Changing a minibinder against bacterial MsrB

The target is the bacterial peptide methionine sulfoxide reductase MsrB: MARTALRLKLIETLMAKRQADREENIMATVIKTDEEWRAQLTPLQYEVTRKAATERPGTGEYAFRFEPGVYRCVCCGTPLFASDTKFDAGCGWPSYFEPLDPANVREKRDISHGMIRTEVLCNVCDAHLGHVFPDGPKPTGLRYCINSASLSFEPLQPVQG

The starting binder is a helical protein of 88 residues: ESDLEFARRAYRIAEAEGMSLLEMLEQIGVLFAKHLHRQRYGPDDEDAEDAVLEYPEQQEFLRLMAEVFRENGVPEDEIEEARMYMNQ

Modelled complex:
């Protein structure tokens, strides 16, 4: 009895692991070496996305831009934010009140410098994007404060006549 | 000691050590978290070393430090840049 129950439990565990591996493969994470990232990214993009640096406020390409389109992860191309959620927070970084798809971002507790913040990462390649705060506008009350160096912008193409 | 008096005293020490404004906010923030914890739970509470600022306390800390910086003649654009980094 005990050996049979243990064997069945082991089999169930192995079957669950194989299913998880299969599902993980469908939602494959982008993984590169540090050398590969350095070769792909500018120094600033690398420092922000792979080393969690913060670009100087007001200096980023997207700090003051509001034309229609999609902001993608600069590292892996995952769509992260849409222009219609972008707002002027007066903070010197591009700010959004929600992600395009919540599944594409990951949030992580960040305890540093005596305070708690919520770090926002690309859920596909773990690029550091910035932080999210509870001081944003309706409808969410959230402010995703994102480094321009973590993003690439794809302009919305006009509908052809 | 009031929160503002604490901030003023911490500023004087940090300035004497040659810290940048951002370094001051980072380092004094750690001390301010402990200061608030000790006010709440007493000066001998063992958990003060792990104290952190929640979002409302962080915003009040930044407001107080901005006031102290202004009192000491720090240009407004420098104050705002340092505060912005802490709110990124």
């Amino acid at each position: 009895m005990a050996r049979t129950a243990l064997r069945l439990k082991l089999i169930e565990t192995l079957m669950a692991k194989r299913q998880a591996d299969r599902e993980e493969n469908i939602m494959a994470t982008v993984i590169k070496t540090d050398e590969e990232w350095r070769a792909q990214l500018t120094p600033l993009q690398y420092e922000v996305t792979r080393k969690a640096a913060t670009e100087r406020p007001g200096t980023g390409e997207y700090a003051f831009r509001f034309e229609p389109g999609v902001y993608r992860c600069v590292c892996c191309g995952t769509p992260l934010f849409a222009s219609d959620t972008k707002f002027d927070a007066g903070c010197g970084w591009p700010s959004y009140f929600e992600p395009l798809d919540p599944a594409n971002v990951r949030e992580k507790r960040d305890i540093s410098h005596g305070m708690i913040r919520t770090e926002v990462l690309c859920n596909v390649c773990d690029a550091h994007l910035g932080h999210v705060f509870p001081d944003g506008p309706k409808p969410t009350g959230l402010r995703y404060c994102i480094n321009s160096a973590s993003l690439s912008f794809e302009p919305l193409q006009p509908v052809q006549g | 000691e009031s929160d503002l008096e604490f901030a003023r005293r911490a500023y004087r020490i940090a300035e004497a050590e040659g810290m940048s404004l951002l370094e001051m906010l980072e380092q004094i923030g750690v001390l301010f978290a402990k200061h608030l914890h000790r006010q709440r739970y007493g000066p001998d509470d063992e958990d003060a070393e792990d104290a952190v600022l929640e979002y409302p306390e962080q915003q009040e800390f930044l407001r107080l430090m901005a006031e102290v910086f202004r009192e000491n003649g720090v240009p407004e654009d420098e104050i705002e840049e340092a505060r912005m980094y802490m709110n990124q």

The site on the target combines strand residues, including M115, I116, F133 and C145, with loops carrying T54 to P57, W93, H113, G114 and D135. The binder meets it with helix 2, the loop holding V52 and L53, helix 4, helix 5 and its terminal Q88. All structures and changes in binding here are computed, not measured. Each mutant is built on the running best and compared with it, beginning with the starting design.

Does Q58E bind the target more tightly or more loosely? More loosely, by prediction. The binder's Q58, in helix 4, rests against the target's M115, and glutamate does the same. The two side chains are almost identical in shape, so the likely cost is placing a negative charge beside a nonpolar methionine.

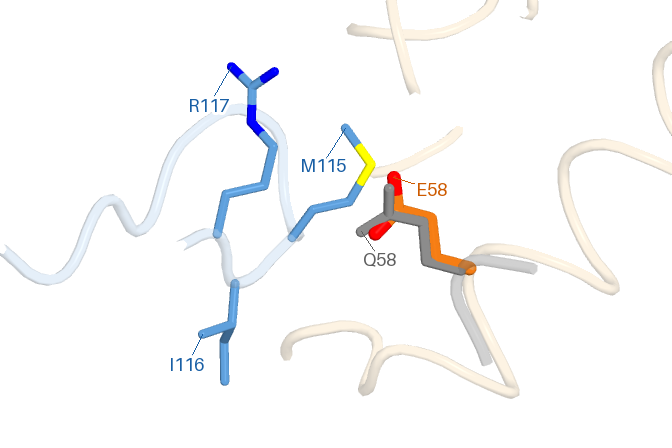
Q58E near target M115, I116 and R117, with the old side chain in gray, the new one in orange and target residues in blue. In every panel, a dashed line is a polar contact in that particular model; only those that persist from model to model count as bonds in the text.

Does L53K+M86K make a weaker binder? Yes, a much weaker one is predicted. The binder's L53, in a loop, and M86, in helix 5, both lie against target M115, and L53 also forms backbone hydrogen bonds with target G114 and I116. The mutant cannot be placed reliably on the target. Two charges around one methionine are plausibly a poor substitute for two greasy side chains, though their effects cannot be separated.

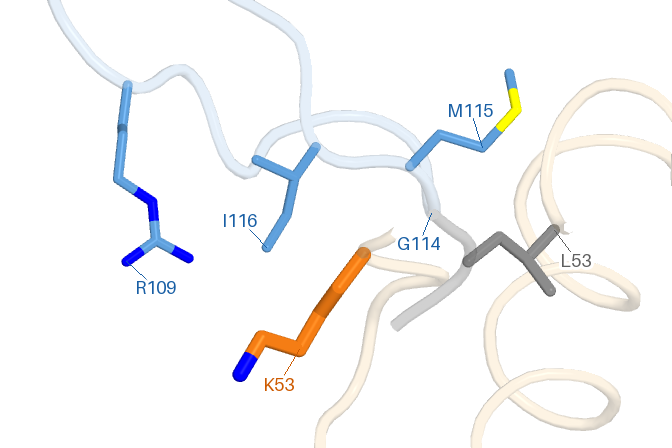
L53K with target R109, G114, M115 and I116.

Would E26R+H37Y lose grip on the target? No, its modelled grip tightens. Both changes are in helix 2. Arginine leans on target H113 as glutamate did, neither residue at 37 touches the target steadily, and binder E81 slips off target P57. Arginine can stack against a histidine ring, which may help, but the contacts do not explain the gain or say which change earns it. Both carry forward into the new running best.

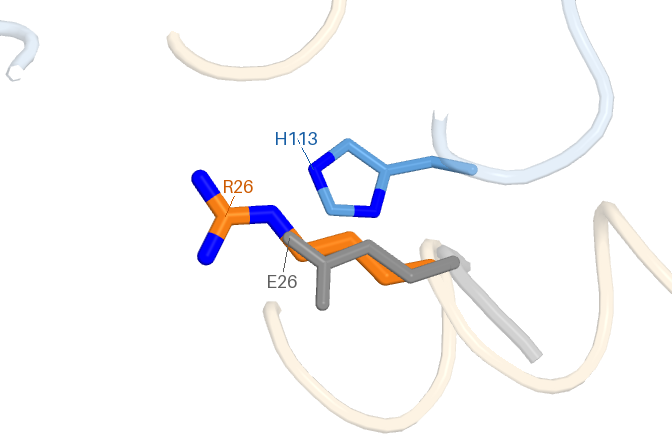
E26R beside target H113.

Is R26F+V52I+L53M+Q88N expected to enhance or reduce affinity? It is expected to reduce it. Binder F26 still meets target H113, but in the loop I52 loses touch with target G114, and M53 drops the backbone bond to I116. At the binder's tip, the shorter N88 gains a hydrogen bond to target T54 while giving up the one to the C145 backbone. Elsewhere, binder Q58 bonds to the I116 backbone and E81 returns to P57. The losses seem to outweigh these gains, with no single change clearly responsible.

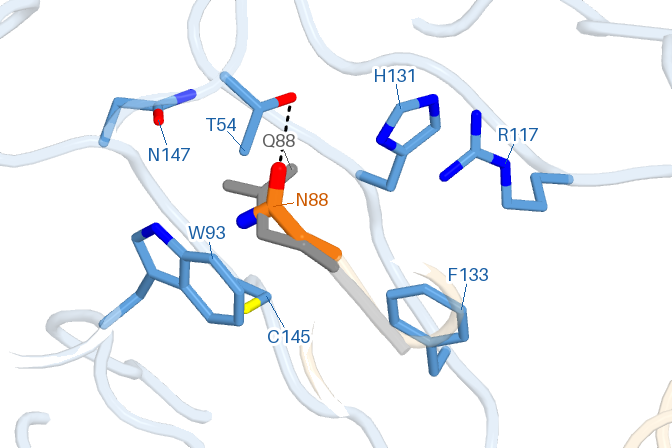
Q88N among target T54, W93, R117, H131 and C145.

What is the verdict on Y55F+Q58D+N87I+Q88E? Strongly unfavourable, with predicted binding far down. In helix 4, binder Y55 lies on target F133 and P134 and hydrogen-bonds to D135, and phenylalanine lacks the hydroxyl for such a bond. D58 brings a charge to the position beside M115. N87, whose backbone bonds to target R143, turns nonpolar, and Q88, nestled among target T54, W93 and C145, turns acidic. Any of these could hurt, and no dependable bound structure emerges to tell them apart.

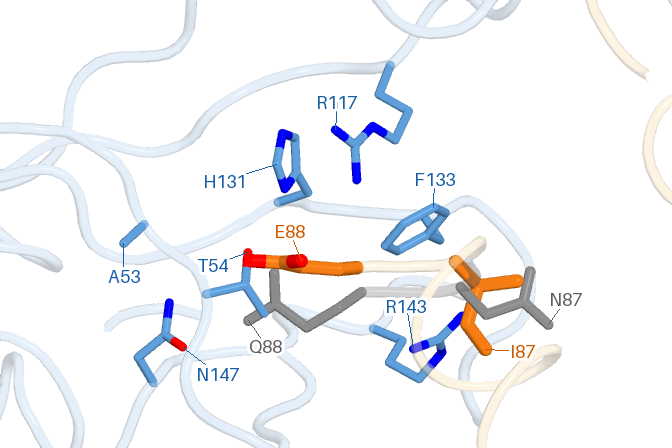
Q88E and N87I near target T54, R117, H131 and R143, with the mutant laid onto the earlier design's pose.

How does L53V+E54I affect the favourability of binding? It goes down in the prediction. Binder V53 keeps both backbone bonds and the contact with target M115, and position 54 only grazes target I116 before and after. The binder as a whole shifts, however. Valine and isoleucine both branch close to the backbone and may bias this loop toward another shape, but the local contacts do not account for the loss.

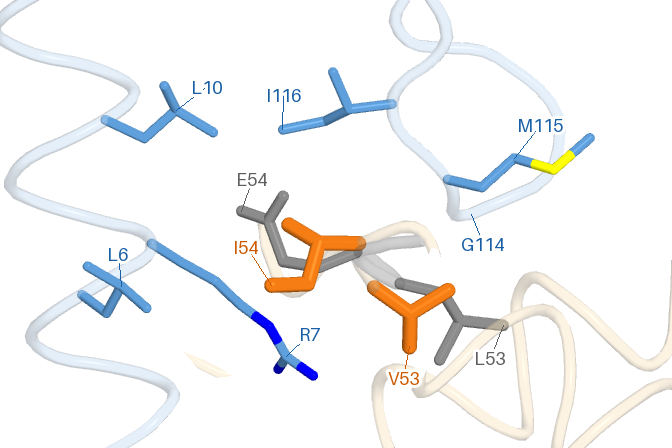
L53V and E54I with target G114, M115, I116, L6, R7 and L10, the old binder laid onto the new pose.

Does R26Y+Q58E hold on more tightly or more loosely than the running best? More loosely, according to the model. Binder Y26 stays against target H113 and E58 against M115. Binder V52 loses its own contact with M115, while E81 regains P57. Since Q58E was already predicted to hurt by itself, it could explain this result without any help from the tyrosine.

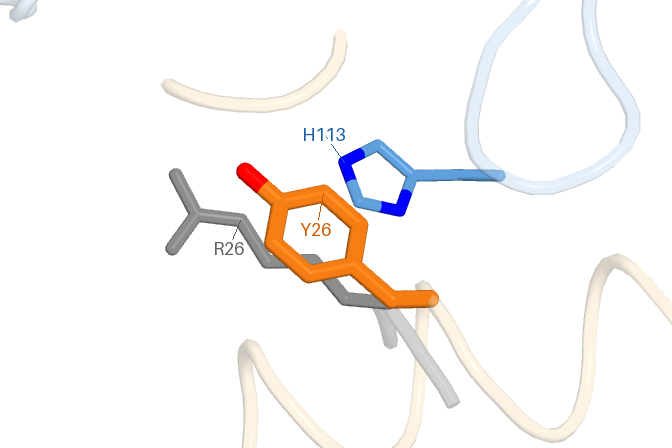
R26Y beside target H113.

Is R26Q+E54F+Y55L+N87Q a weaker binder? Yes, it is computed to be far weaker. The mutant has no convincing placement on the target, so only the old contacts offer clues. Leucine at binder position 55 has neither the ring nor the hydroxyl that suit target F133, P134 and D135, making it a natural suspect. But the residues facing target H113, I116 and R143 change along with it.

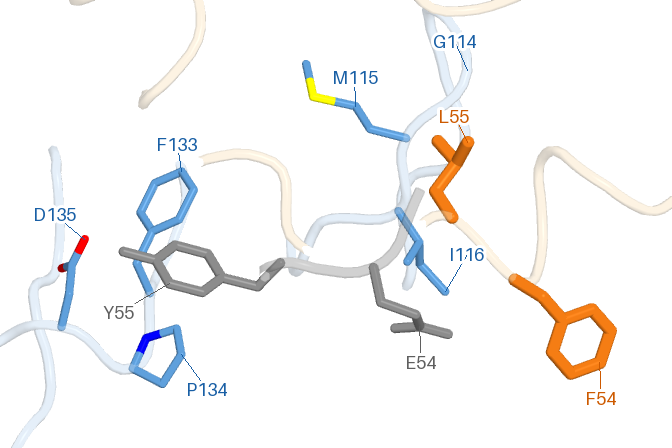
Y55L and E54F near target I116, F133, P134 and D135, with the mutant laid onto the earlier design's pose.

Would V30P+L53G+Y55G+M86Q lose its grip? Yes, the predicted grip loosens drastically. Binder V30 sits in helix 2 against target H113 and G114, where proline is likely to disrupt the helix. The glycines strip away the side chains that covered target M115 and F133, and M86Q makes another neighbour of M115 polar. With both fold and packing probably compromised, the model settles on no clear binding arrangement.

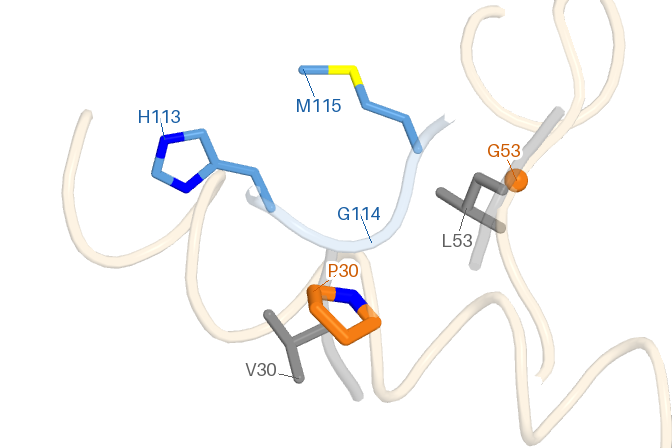
L53G and V30P near target H113, G114 and M115.

Should G29A raise or lower affinity? It is expected to raise it. This helix 2 position only brushes target H113 and G114, with or without the methyl group. Elsewhere, binder Q58 gains a hydrogen bond to the target's I116 backbone and E81 settles onto P57, while L53 loses contact with M115. Alanine favours a helix much more than glycine does, so a steadier helix 2 is a reasonable explanation. G29A joins the running best.

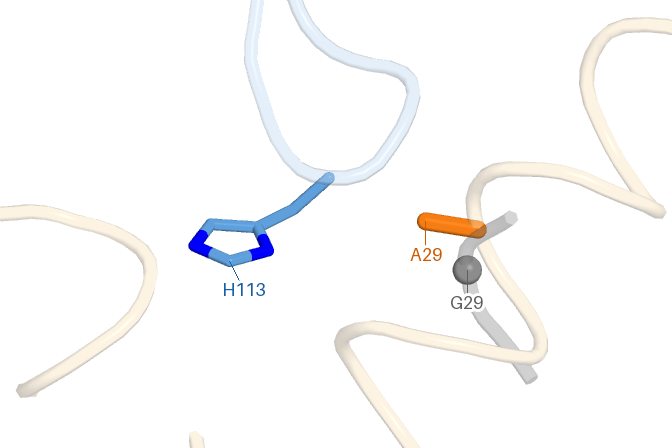
G29A beside target H113.

What verdict does A16G+M24Q+P43E+E57Q get? Favourable, as predicted binding goes up. These positions lie in the binder's helix 1, helix 2, a loop and helix 4, respectively, and none has a lasting contact with the target before or after. The interface contacts therefore offer no explanation, and the effect may come through the binder's own structure. All four changes are kept in the running best.

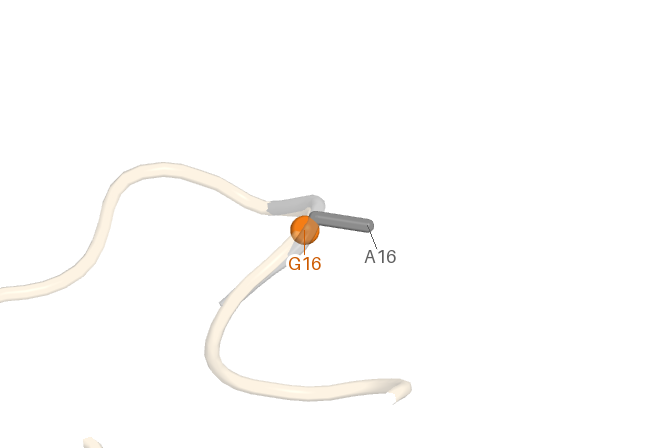
A16G, with the old binder laid onto the new pose and no target residue close enough to draw.

What does L53I do to the favourability of binding? The computed favourability falls sharply. Binder L53 pairs its backbone with target G114 and I116, whereas I53 keeps only the G114 bond. Isoleucine is the same size as leucine and just as greasy, so shape is the likely issue. Valine kept both bonds but with a shifted binder, and unbranched methionine also lost the I116 bond. Leucine's particular geometry seems to help seat this loop.

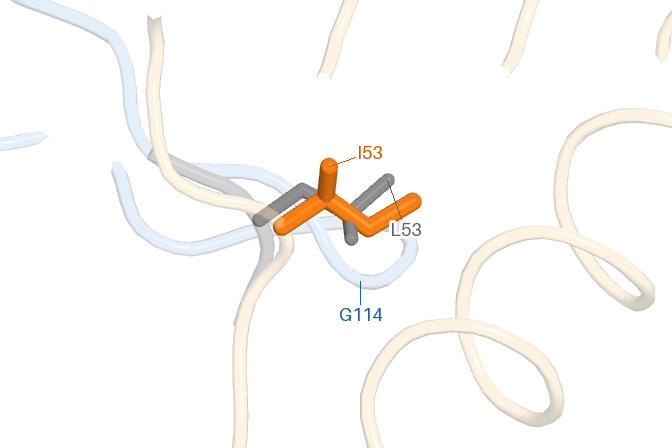
L53I beside target G114.

Is R26T+Y41K a tighter or a looser binder? Much looser, the prediction says. Threonine at binder position 26 keeps the contact with target H113 and even adds a hydrogen bond, while position 41, also in helix 2, stays clear of the target. The contacts alone would not suggest this result. Threonine is a poor helix former, and losing Y41 might disturb the binder internally, so either change could be at fault.

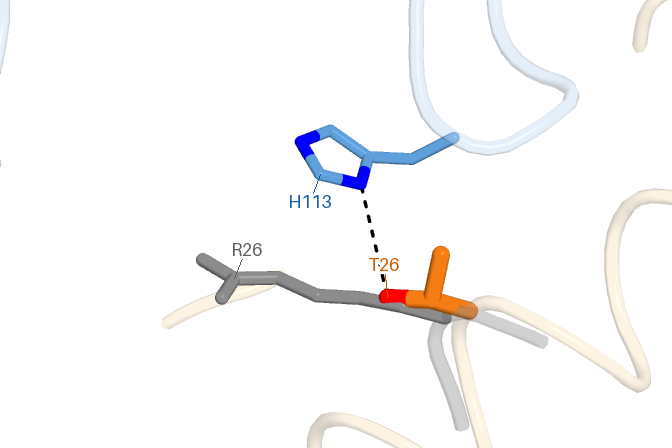
R26T beside target H113.

Does E46Q+Y85W weaken the binder? No, predicted binding is about equivalent. Binder position 46, in helix 3, makes no regular contact with the target. In helix 5, W85 covers target T54, R56 and P57 as tyrosine did and also reaches E55, while binder E81 loses P57. This loop appears to accept a larger aromatic ring without rewarding it. The running best stays as it is.

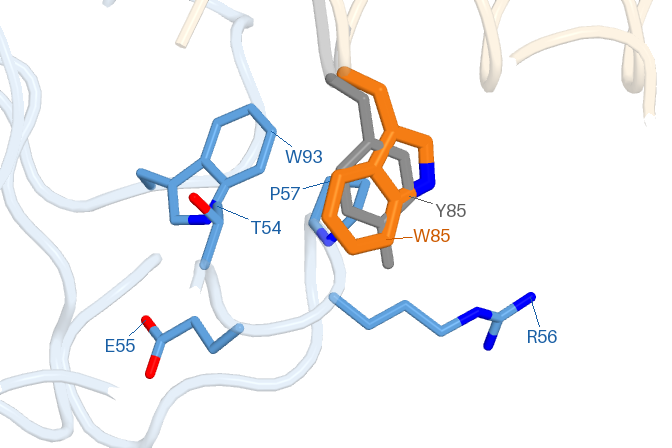
Y85W against target T54, E55, R56 and P57.

Would R26K+E46Q+M84G+M86F lose hold of the target? Yes, its hold is predicted to loosen. Binder K26 and F86 maintain the contacts with target H113 and M115, and Q46 remains away from the interface. The visible loss is in helix 5, where M84 fitted against target P57, C91 and W93 and glycine merely skims W93. Emptying that nonpolar spot is the likeliest cause, although it is not tested alone.

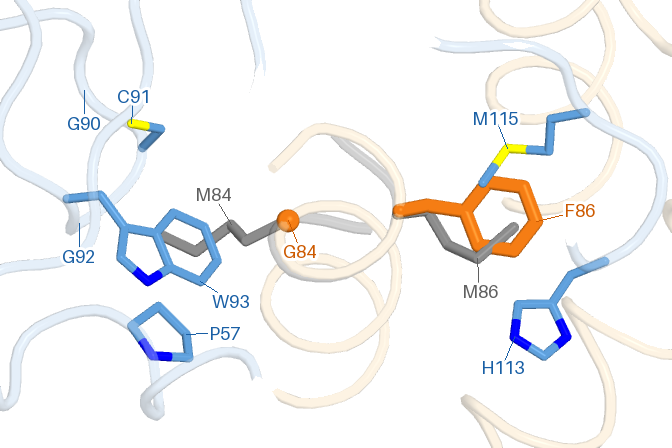
M84G and M86F with target P57, C91, W93 and M115.

Is I28L+E43D+E54D+M84R expected to improve or reduce affinity? A reduction is expected. Binder positions 28 and 43 have no steady contact with the target, and D54 only grazes target I116, like the glutamate before it. R84 still reaches target P57 and W93 but misses C91. Arginine has the length but ends in a charge, so this result, like the glycine one, is consistent with a preference for a nonpolar side chain here.

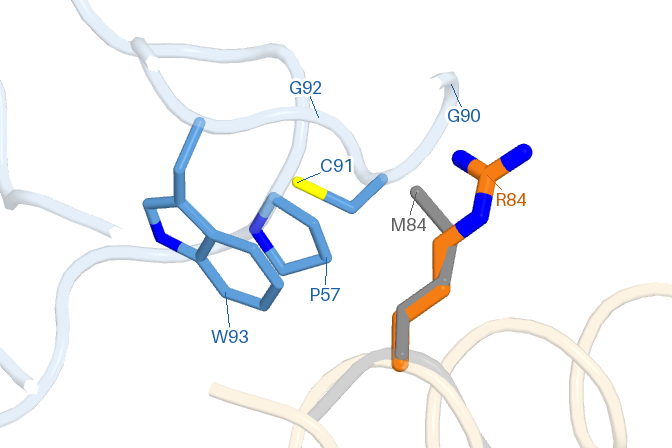
M84R near target P57, C91 and W93.

What is the verdict on R26P+R40F+V52T+E81K? Very unfavourable, with a large drop in modelled binding. Binder P26 still touches target H113 but probably strains helix 2, and F40 stays off the target. The more polar T52 loses target M115, although binder L53 picks it up. E81K replaces the salt bridge to target R56 with a like charge and leaves only a faint contact with P57. Binder Y85 also comes away from R56 and P57, suggesting that this end of the interface loosens, though all four changes may contribute.

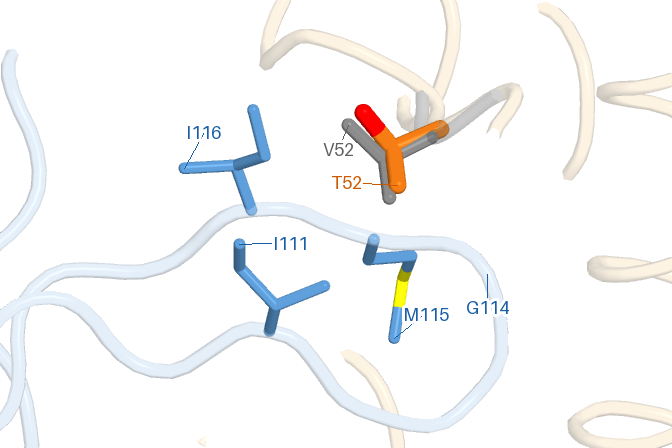
V52T near target I111, G114, M115 and I116.

The best design overall carries E26R+H37Y, G29A and A16G+M24Q+P43E+E57Q. It is predicted to bind far better than the start, with a confidently modelled interface.

Its sequence is: ESDLEFARRAYRIAEGEGMSLLEQLRQIAVLFAKHLYRQRYGEDDEDAEDAVLEYPQQQEFLRLMAEVFRENGVPEDEIEEARMYMNQ

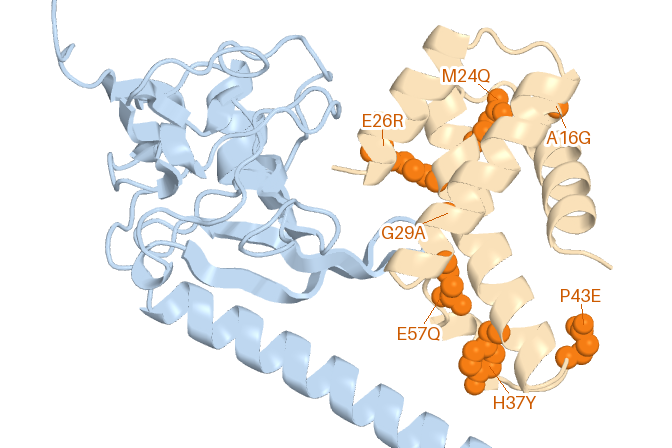
The final complex, with the target in pale blue, the binder in pale orange and side chains that differ from the start as orange spheres.

The predictions favor a binder that preserves its hold on the target's G114 to I116 stretch. That means leucine at binder position 53, with both backbone bonds intact, and neutral Q58 beside M115. These two have the cleanest evidence, from single changes. Nonpolar V52 and M86 complete the cover over M115.

The other preferences are inferred from combined changes. Binder Y55 supplies a ring for target F133 and P134 and a hydrogen bond to D135. Helix 5 appears to need acidic E81 opposite target R56, nonpolar M84 against C91 and W93, and tyrosine or tryptophan at 85. N87 and Q88 add backbone bonds, and glutamine's length lets it reach the target's C145 backbone. Near target H113, the predictions favor helix-friendly residues, with alanine at 29 and, less certainly, arginine at 26.

They argue against charges around M115, isoleucine at 53, proline in helix 2, glycine in place of packing side chains and a positive charge facing R56. An extra contact is no guarantee of better predicted binding, and the gains here come with the central interface residues left unchanged.